# Substitutions in a nanobody against a bacterial DUF3781 domain-containing protein

The target is a bacterial DUF3781 domain-containing protein: MNQTEKSNCDLLNNLEKIHTTEMGVDRIRKNLRLDSGVSDVVDFCKKKISTAECKIYRQGKNWYCEVDGMKITVNAYSYTIITAHRM

The starting nanobody, numbered sequentially along its chain, is: EVQLVESGGGLVQAGGSLRLFCAASGFSFKYAYMAWLRQAPGKRREWVATIDGEGTARYADSVKDRFTISRDNAKNTVSLQMNSLKPEDTAIYFCARARGYLSPDNLSLILYWGQGTQVTVSS

The two are predicted to dock like this:
């Protein structure tokens, strides 16, 4: 397993650590234009990150996860969703 | 630390049934694609079945309608029900975690796999 695969596996092995604040949830919902049918915004992000279509790469202190026209940024030390937005 | 521990293998007569189990730990099981592969002596690893986090399954043609993959997210287990067993099903069976659905020609999505459990089908 190469270094990129090891880094991506660290994220994929630790999806349960992913979190954000209530204000972060509201910001992600707004930025991704998620309706009220998505009750758990963080779980939505975890599911998107977990799919094979998600391109995951590490730059500096963050993982960047590109999937379904969205870019989800996760801090690699705290597992906090820093931002999520449409591309 | 990711661990995949298979169990339930053994000796069974042709036409019989056997159920394999895989205990998984060290990763976010409910989001993961899980799979069974097998390797007979002197042969390459062969994909058997894949199940996604939602419970949707795909099977290799050689086992379709005889084998059923299932998962229990509460117990972090994957199982493989094997019916109508044939001597050709004799192999070491491996549980695997994958990034997506596998196919006969694409095993590159496997991230981790276990030590295996032996299944022997006598005629």
């Amino acid at each position: 397993m190469n270094q990129t695969e090891k880094s991506n596996c660290d994220l994929l092995n630790n999806l349960e650590k992913i979190h954000t604040t209530e204000m972060g949830v509201d910001r992600i919902r707004k930025n991704l234009r998620l309706d009220s049918g998505v009750s758990d915004v963080v779980d939505f992000c975890k599911k998107k990150i977990s799919t094979a279509e998600c391109k995951i790469y590490r730059q500096g202190k963050n993982w960047y996860c590109e999937v379904d026209g969205m870019k989800i940024t996760v801090n690699a030390y705290s597992y906090t969703i820093i931002t999520a937005h449409r591309m | 630390e990711v661990q995949l521990v298979e169990s339930g293998g053994g000796l069974v007569q042709a036409g019989g049934s056997l159920r394999l189990f895989c205990a998984a730990s060290g990763f976010s099981f409910k989001y993961a694609y899980m799979a069974w592969l097998r390797q007979a002596p002197g042969k390459r690893r062969e994909w058997v079945a894949t199940i996604d986090g939602e419970g949707t399954a795909r099977y290799a043609d050689s086992v379709k309608d005889r084998f059923t993959i299932s998962r229990d997210n509460a117990k972090n287990t994957v199982s493989l029900q094997m019916n109508s067993l044939k001597p050709e099903d004799t192999a070491i069976y491996f549980c695997a975690r994958a990034r997506g659905y596998l196919s006969p020609d694409n095993l590159s999505l496997i991230l981790y796999w276990g030590q295996g459990t032996q299944v022997t089908v006598s005629s």

All structures and outcomes here are computed rather than measured, and real binding may differ from these predictions.

## R99I

Would a candidate carrying R99I bind better or worse than the starting design?

Worse; predicted binding drops. The substitution replaces a long, positively charged side chain in the binder's CDR3 with a branched hydrophobic one. Neither design has a reliable placement on the target, so no specific contact explains the loss. The starting design remains the current lead.

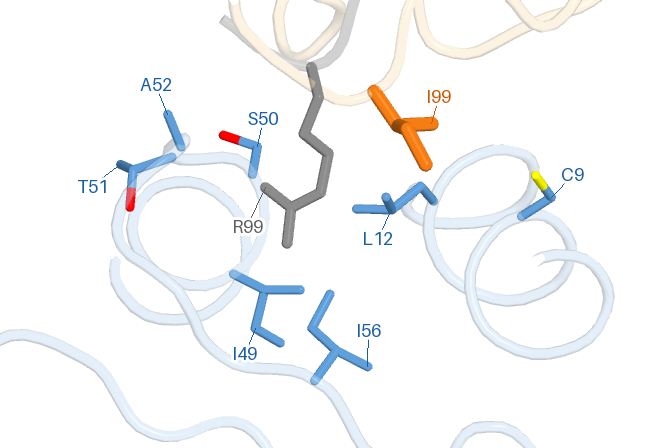
Binder R99I, with the old side chain in gray, the new one in orange, and target C9, L12, I49, S50, T51, A52 and I56 in blue. Only one of the repeated predictions is pictured each time, with dashes for its possible hydrogen bonds; the description keeps to bonds found in a majority of the models.

## Y31N

Is Y31N tolerated without loss of affinity?

No, affinity is predicted to fall. A broad aromatic ring in the binder's CDR1 becomes a small amide, which offers less surface for packing. Both poses are uncertain, so that explanation is only a possibility. The lead keeps Y31.

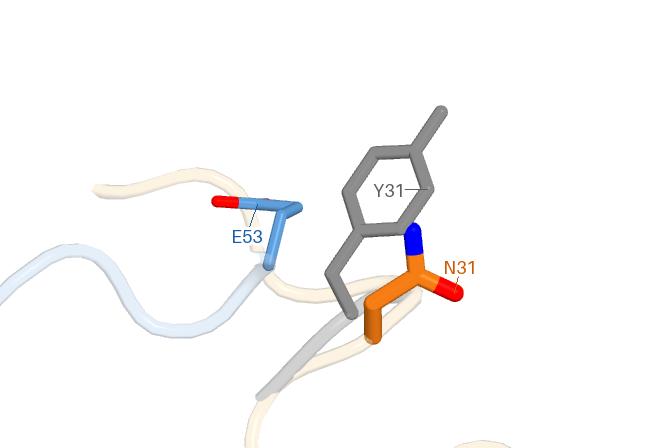
Binder Y31N near target E53, with the old binder laid onto the new pose.

## D105N

Could D105N give the binder a tighter hold on the target?

No, the modelled hold stays similar. Asparagine removes a negative charge from the binder's CDR3 while roughly preserving the side chain's shape. The binding position remains unresolved either way, and the substitution is not carried forward.

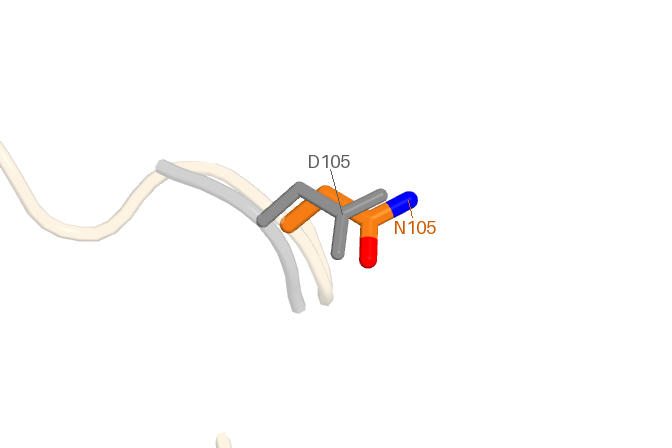
Binder D105N, with no target residue close enough to draw.

## F27Q/L111Y

Should F27Q/L111Y be avoided?

Yes, binding is expected to drop. The binder trades an aromatic ring for a polar amide in CDR1 and a leucine for a larger aromatic in CDR3. Without a dependable pose for either design, contacts offer no explanation, and neither substitution can be singled out. Both are set aside.

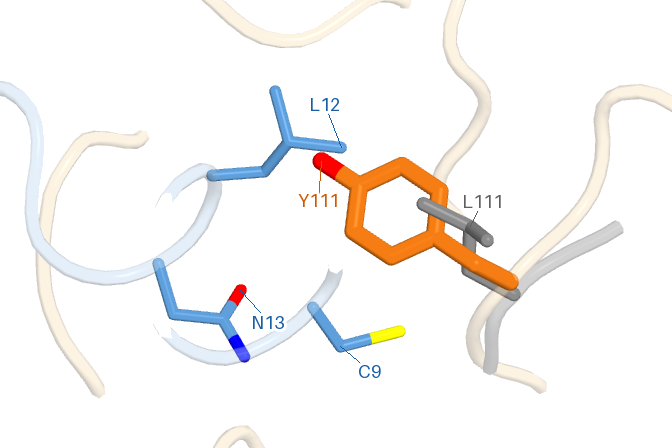
Binder L111Y with target C9, L12 and N13.

## I110V

Would dropping I110V from the panel mean missing a better binder?

Yes, keep it; it is predicted to bind better. With this CDR3 side chain shorter by one carbon, the nanobody now takes up a well-defined position on the target. Binder V110 itself makes no consistent contact, so the benefit may be indirect, perhaps through the shape of the loop. This candidate becomes the current lead.

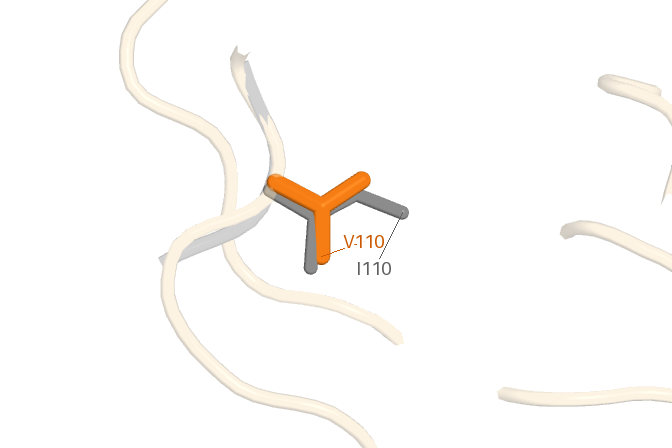
Binder I110V, with no target residue near enough to show.

## F27L/R58T

Does F27L/R58T improve binding, or is it a liability?

It greatly improves predicted binding. In CDR1, binder F27 rests against target N13, whereas L27 only grazes it. Binder position 58, in CDR2, has no lasting contact as either arginine or threonine.

Hydrogen bonds shift elsewhere. Binder S28 gains them to the backbone of target L12 and N14, while binder R97 loses them to the target's L12 backbone and N13. A smaller residue at 27 may let CDR1 sit more favorably, but the two substitutions cannot be separated here. Both join I110V in the current lead.

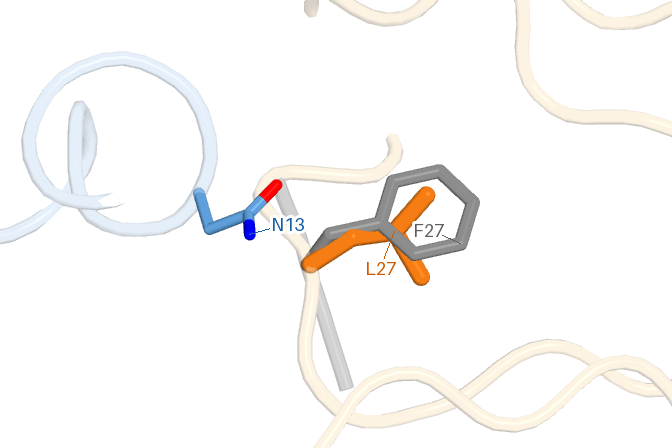
Binder F27L beside target N13.

## E54D

If the E54D candidate were ordered, should we expect it to bind better or worse than the current lead?

Neither; it is predicted to be about the same. Binder E54, in CDR2, forms a salt bridge with target K47, and the shorter aspartate preserves it. The flexible lysine can probably accommodate either reach. The lead retains E54.

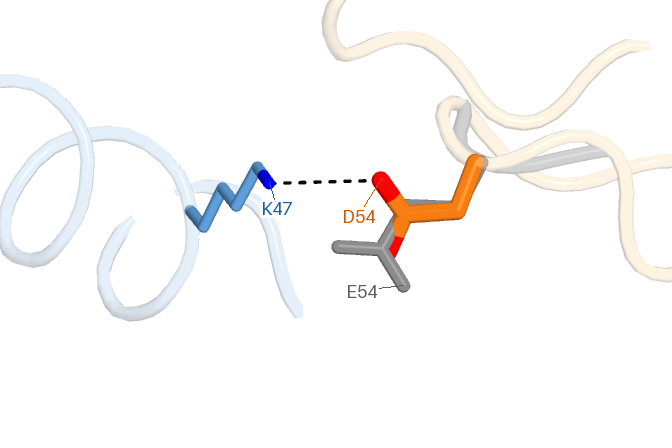
Binder E54D beside target K47.

## G26H/G100M

Can the binder take G26H/G100M without losing affinity?

No, computed affinity falls sharply. Binder G26 in CDR1 brushes target N13, and binder G100 in CDR3 brushes target A52. With both replaced, the nanobody no longer docks convincingly. Glycine allows tight turns and close approaches that bulky side chains may prevent, though either site could be responsible. Both glycines stay.

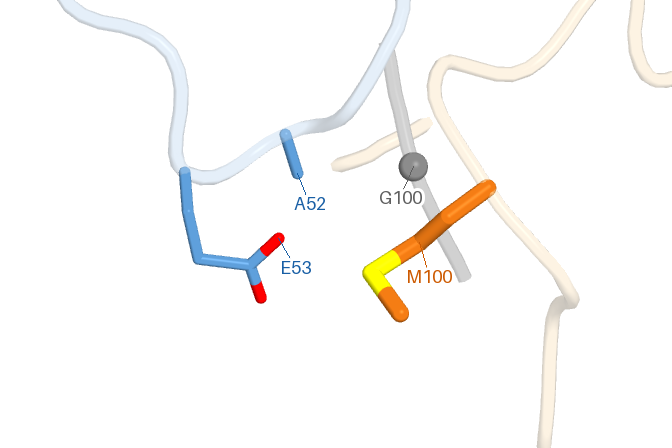
Binder G100M with target A52 and E53.

## Y31D/R99I

Might Y31D/R99I tighten the binder's hold?

No, the predicted hold is far looser. In the current lead, binder Y31 lies against target L15, K46 and K47 and hydrogen-bonds to D43. Binder R99 packs against target L12 and A52 and hydrogen-bonds to the backbone of I49, S50, T51 and C54, around the end of a helix.

Arginine suits such a site, where backbone carbonyls are often exposed, and isoleucine's side chain cannot donate those bonds. Aspartate at binder position 31 would also bring negative charge near target D43. Either change could explain why the candidate has no reliable pose, and neither is kept.

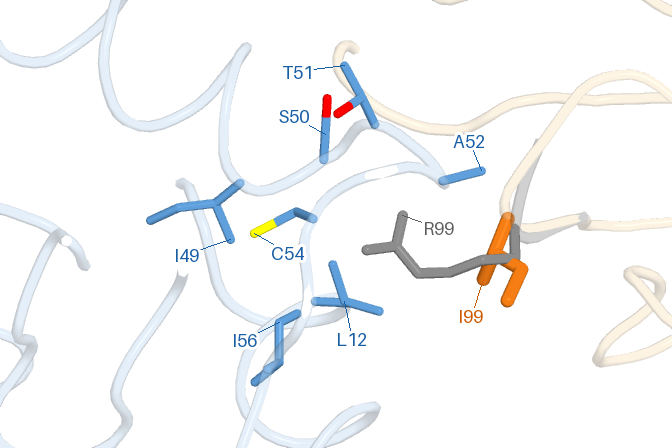
Binder R99I laid onto the earlier design's pose, with target L12, I49, S50, T51, A52, C54 and I56.

## S28F

Is S28F a substitution to avoid?

No, it boosts predicted binding. The serine in the binder's CDR1 touches target L15 and hydrogen-bonds to E16 and to the backbone from L12 through L15. Phenylalanine gives up the side-chain bonds but keeps a backbone-to-backbone bond with target N13, and its ring lies against L15, E16 and K46. Binder Y31 also shifts its packing, leaving target L15 and gaining D43 and S50.

Covering a leucine and the carbon-rich stems of two charged residues apparently outweighs the lost polar contacts. S28F enters the current lead.

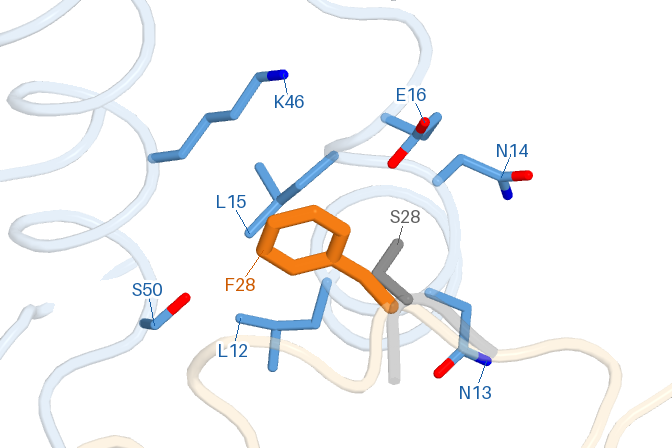
Binder S28F with target L12, N13, N14, L15, E16, K46 and S50.

## E54L

Suppose E54L is left off the panel. Is a better binder missed?

No, its modelled binding is about the same. Binder E54 both packs against target K47 and forms a salt bridge with it, while leucine keeps only the packing. This suggests that the charge pair adds little, as is common for salt bridges exposed to water. The current lead is unchanged.

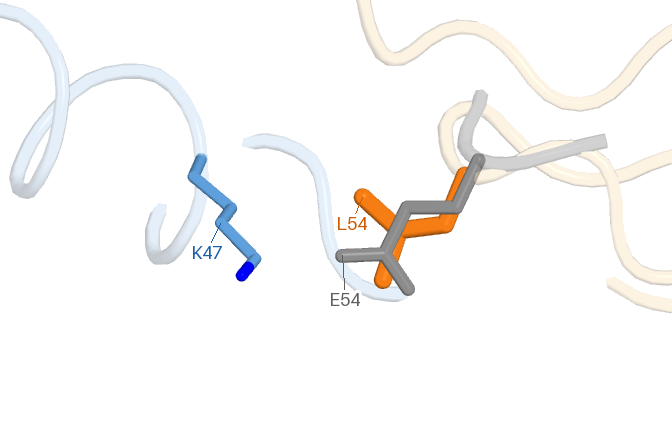
Binder E54L next to target K47.

## R97S

Does R97S help binding, or is it a liability?

It is predicted to be a serious liability. Binder R97, in CDR3, makes only glancing contact with target L12, yet the serine candidate has no dependable placement. So small a contact does not explain the loss; the arginine may instead support the loop's conformation. R97 stays.

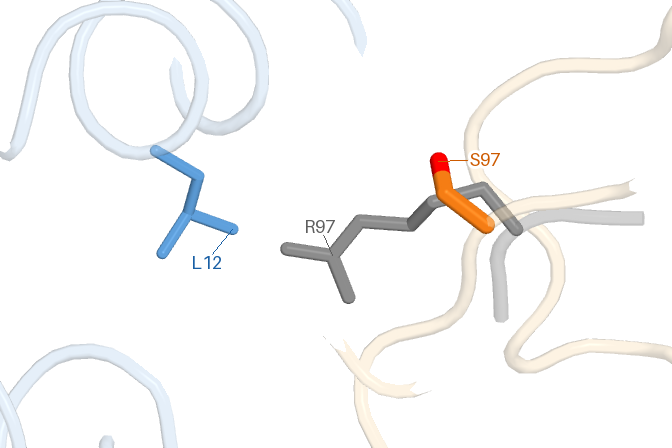
Binder R97S with target L12.

## F28N

Does the F28N candidate bind better or worse than the current lead?

Much worse; predicted binding drops steeply. Asparagine cannot reproduce the broad contact that binder F28 makes with target L15, E16 and K46, and the pose becomes uncertain. Serine supports a defined pose here, so losing the ring is probably only part of the explanation, and the amide may also fit poorly. The lead keeps F28.

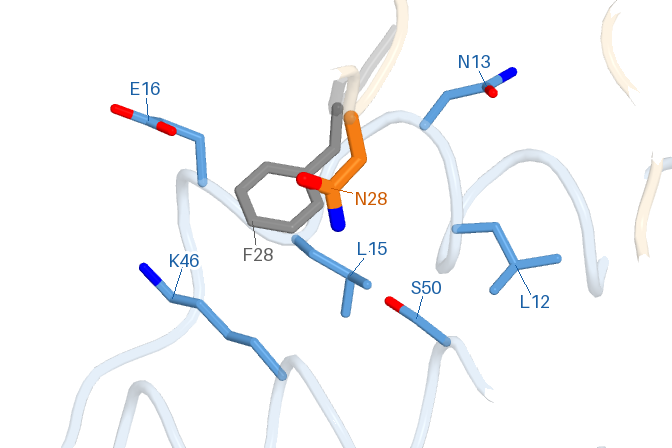
Binder F28N laid onto the earlier design's pose, with target L12, N13, L15, E16, K46 and S50.

## Y112E

Is Y112E tolerated with affinity intact?

No, a large loss of affinity is expected. Binder Y112, in CDR3, sits against target M1 and C9 and hydrogen-bonds to N13. Glutamate merely skims C9 and N13. Binder R97 gains a hydrogen bond to target N13, but binder F28 loses its backbone bond to that residue. This patch appears to suit an aromatic ring with a polar tip better than a carboxylate. Y112 is retained.

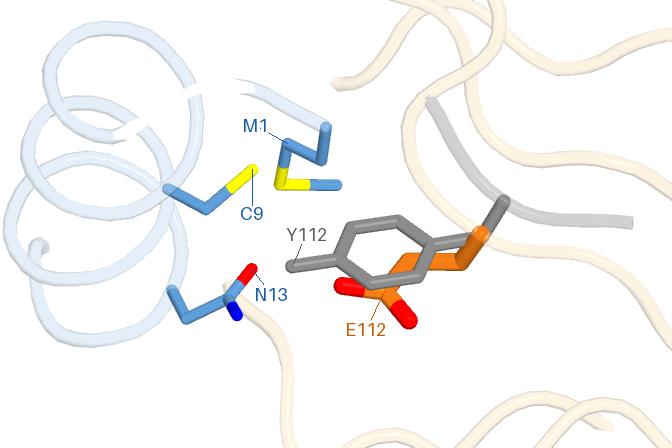
Binder Y112E with target M1, C9 and N13.

## L27H

Could L27H strengthen the hold on the target?

No, the computed hold is much looser. Binder L27 scarcely reaches target N13, yet histidine leaves the complex without a clear arrangement. Direct contacts do not account for this. A polar ring may disturb how CDR1 folds and presents the neighboring F28. The current lead keeps its leucine.

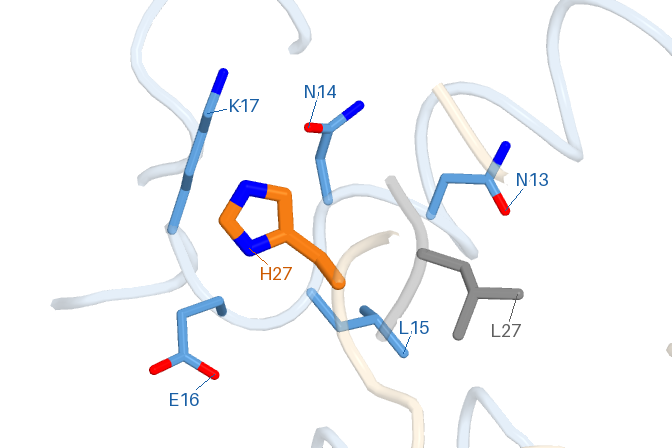
Binder L27H laid onto the earlier design's pose, with target N13, N14, L15, E16 and K17.

## G100D

Should a designer steer clear of G100D?

Yes, predicted binding drops heavily. Binder G100 lightly touches target A52, and the aspartate candidate cannot be placed with confidence. An added side chain might crowd this target loop or distort the turn that positions binder R99. Glycine stays.

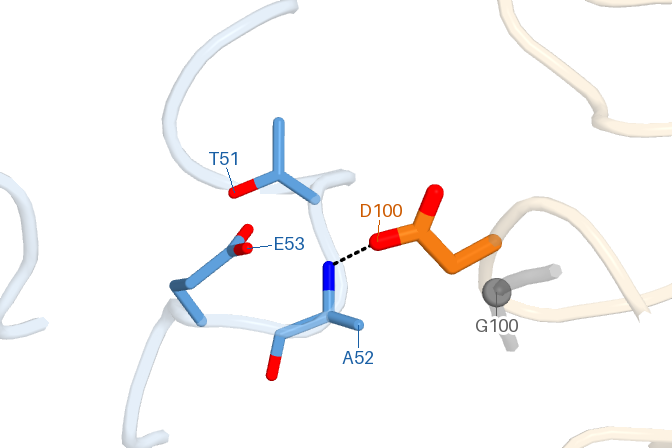
Binder G100D with target T51, A52 and E53.

## G26R

Would cutting G26R from the panel sacrifice a better binder?

No, drop it; modelled binding declines severely. Binder G26 has only marginal contact with target N13, but with arginine there is no convincing pose. Lost contact is thus an unlikely cause, and CDR1 may depend on glycine's backbone freedom. The current lead stands.

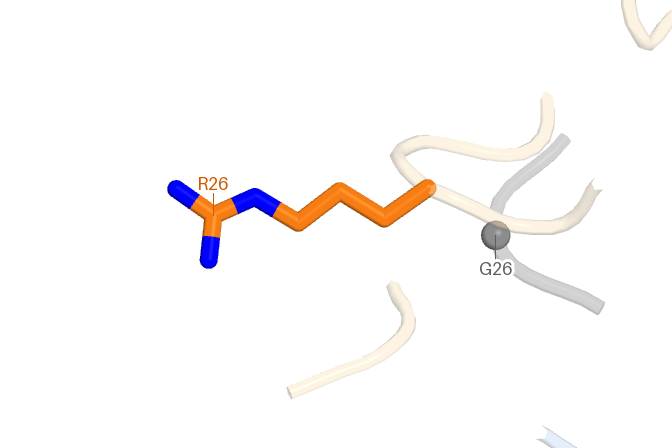
Binder G26R, with no target residue within drawing distance.

## L27I/K30S

Is L27I/K30S an improvement or a liability?

It is a major liability in the prediction. Serine removes the charge that lets binder K30, in CDR1, form a salt bridge with target D43. At binder position 27, which only brushes target N13, isoleucine moves the branch closer to the backbone and may alter the loop. The pose becomes unreliable, and either substitution could be the cause. Neither is adopted.

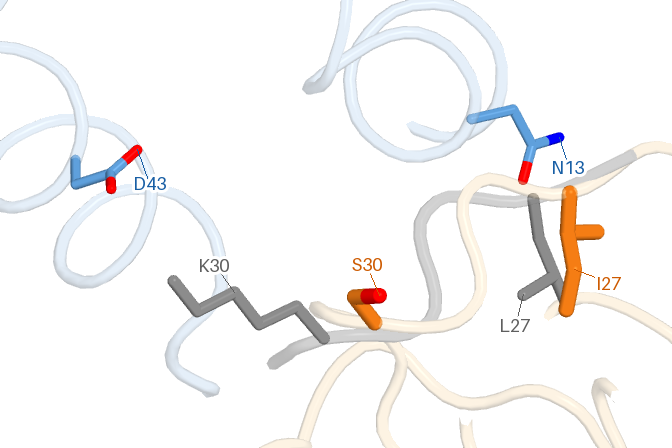
Binder L27I/K30S with target N13 and D43.

## L27F/F28L

Would an L27F/F28L candidate bind better or worse than the current lead?

Far worse; predicted binding falls away. The swap preserves the composition of the binder's CDR1 but moves the ring from position 28, against target L15, E16 and K46, to position 27, which hardly meets target N13. No trustworthy pose remains. The ring's location seems to matter more than overall hydrophobicity, although the two effects are not isolated. The swap is not kept.

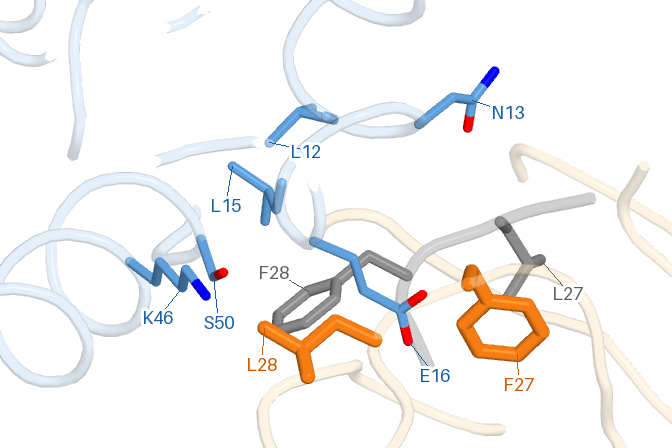
Binder L27F/F28L laid onto the earlier design's pose, with target L12, N13, L15, E16, K46 and S50.

## F27L/S28F/R58T/I110V

The best design overall carries these four substitutions and is predicted to bind far better than the start, with a confidently modelled interface: EVQLVESGGGLVQAGGSLRLFCAASGLFFKYAYMAWLRQAPGKRREWVATIDGEGTATYADSVKDRFTISRDNAKNTVSLQMNSLKPEDTAIYFCARARGYLSPDNLSLVLYWGQGTQVTVSS

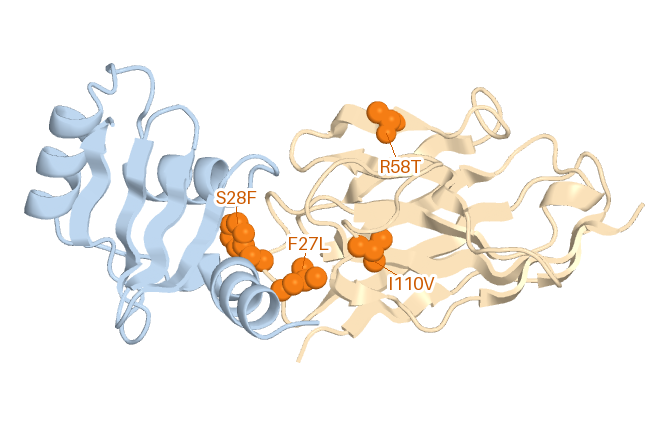
The whole final complex, with the target in pale blue, the binder in pale orange and the side chains that differ from the start as orange spheres.

Against this target, the predictions favor aromatic packing combined with well-placed hydrogen bonds. In CDR1, binder F28 covers target L15, E16 and K46, while binder Y31 lies against D43, K46, K47 and S50 and hydrogen-bonds to D43. Binder K30 adds a salt bridge to target D43, and binder Y33 meets T51. In CDR3, binder R99 donates hydrogen bonds to the target backbone around the end of a helix, binder L111 rests on C9, and binder Y112 engages M1, C9 and N13. The evidence is clearest for F28 and Y112, each changed alone within a defined pose.

The predictions also favor binder residues that hardly contact the target: glycine at 26 and 100, leucine at 27, arginine at 97 and valine at 110. Binder position 54 is more permissive, accepting glutamate, aspartate or leucine about equally. They argue against giving those glycines bulky or charged side chains, replacing the aromatics at 28, 31 or 112 with amides or acids, removing R97 or R99, and assuming that a residue with little target contact is free to change.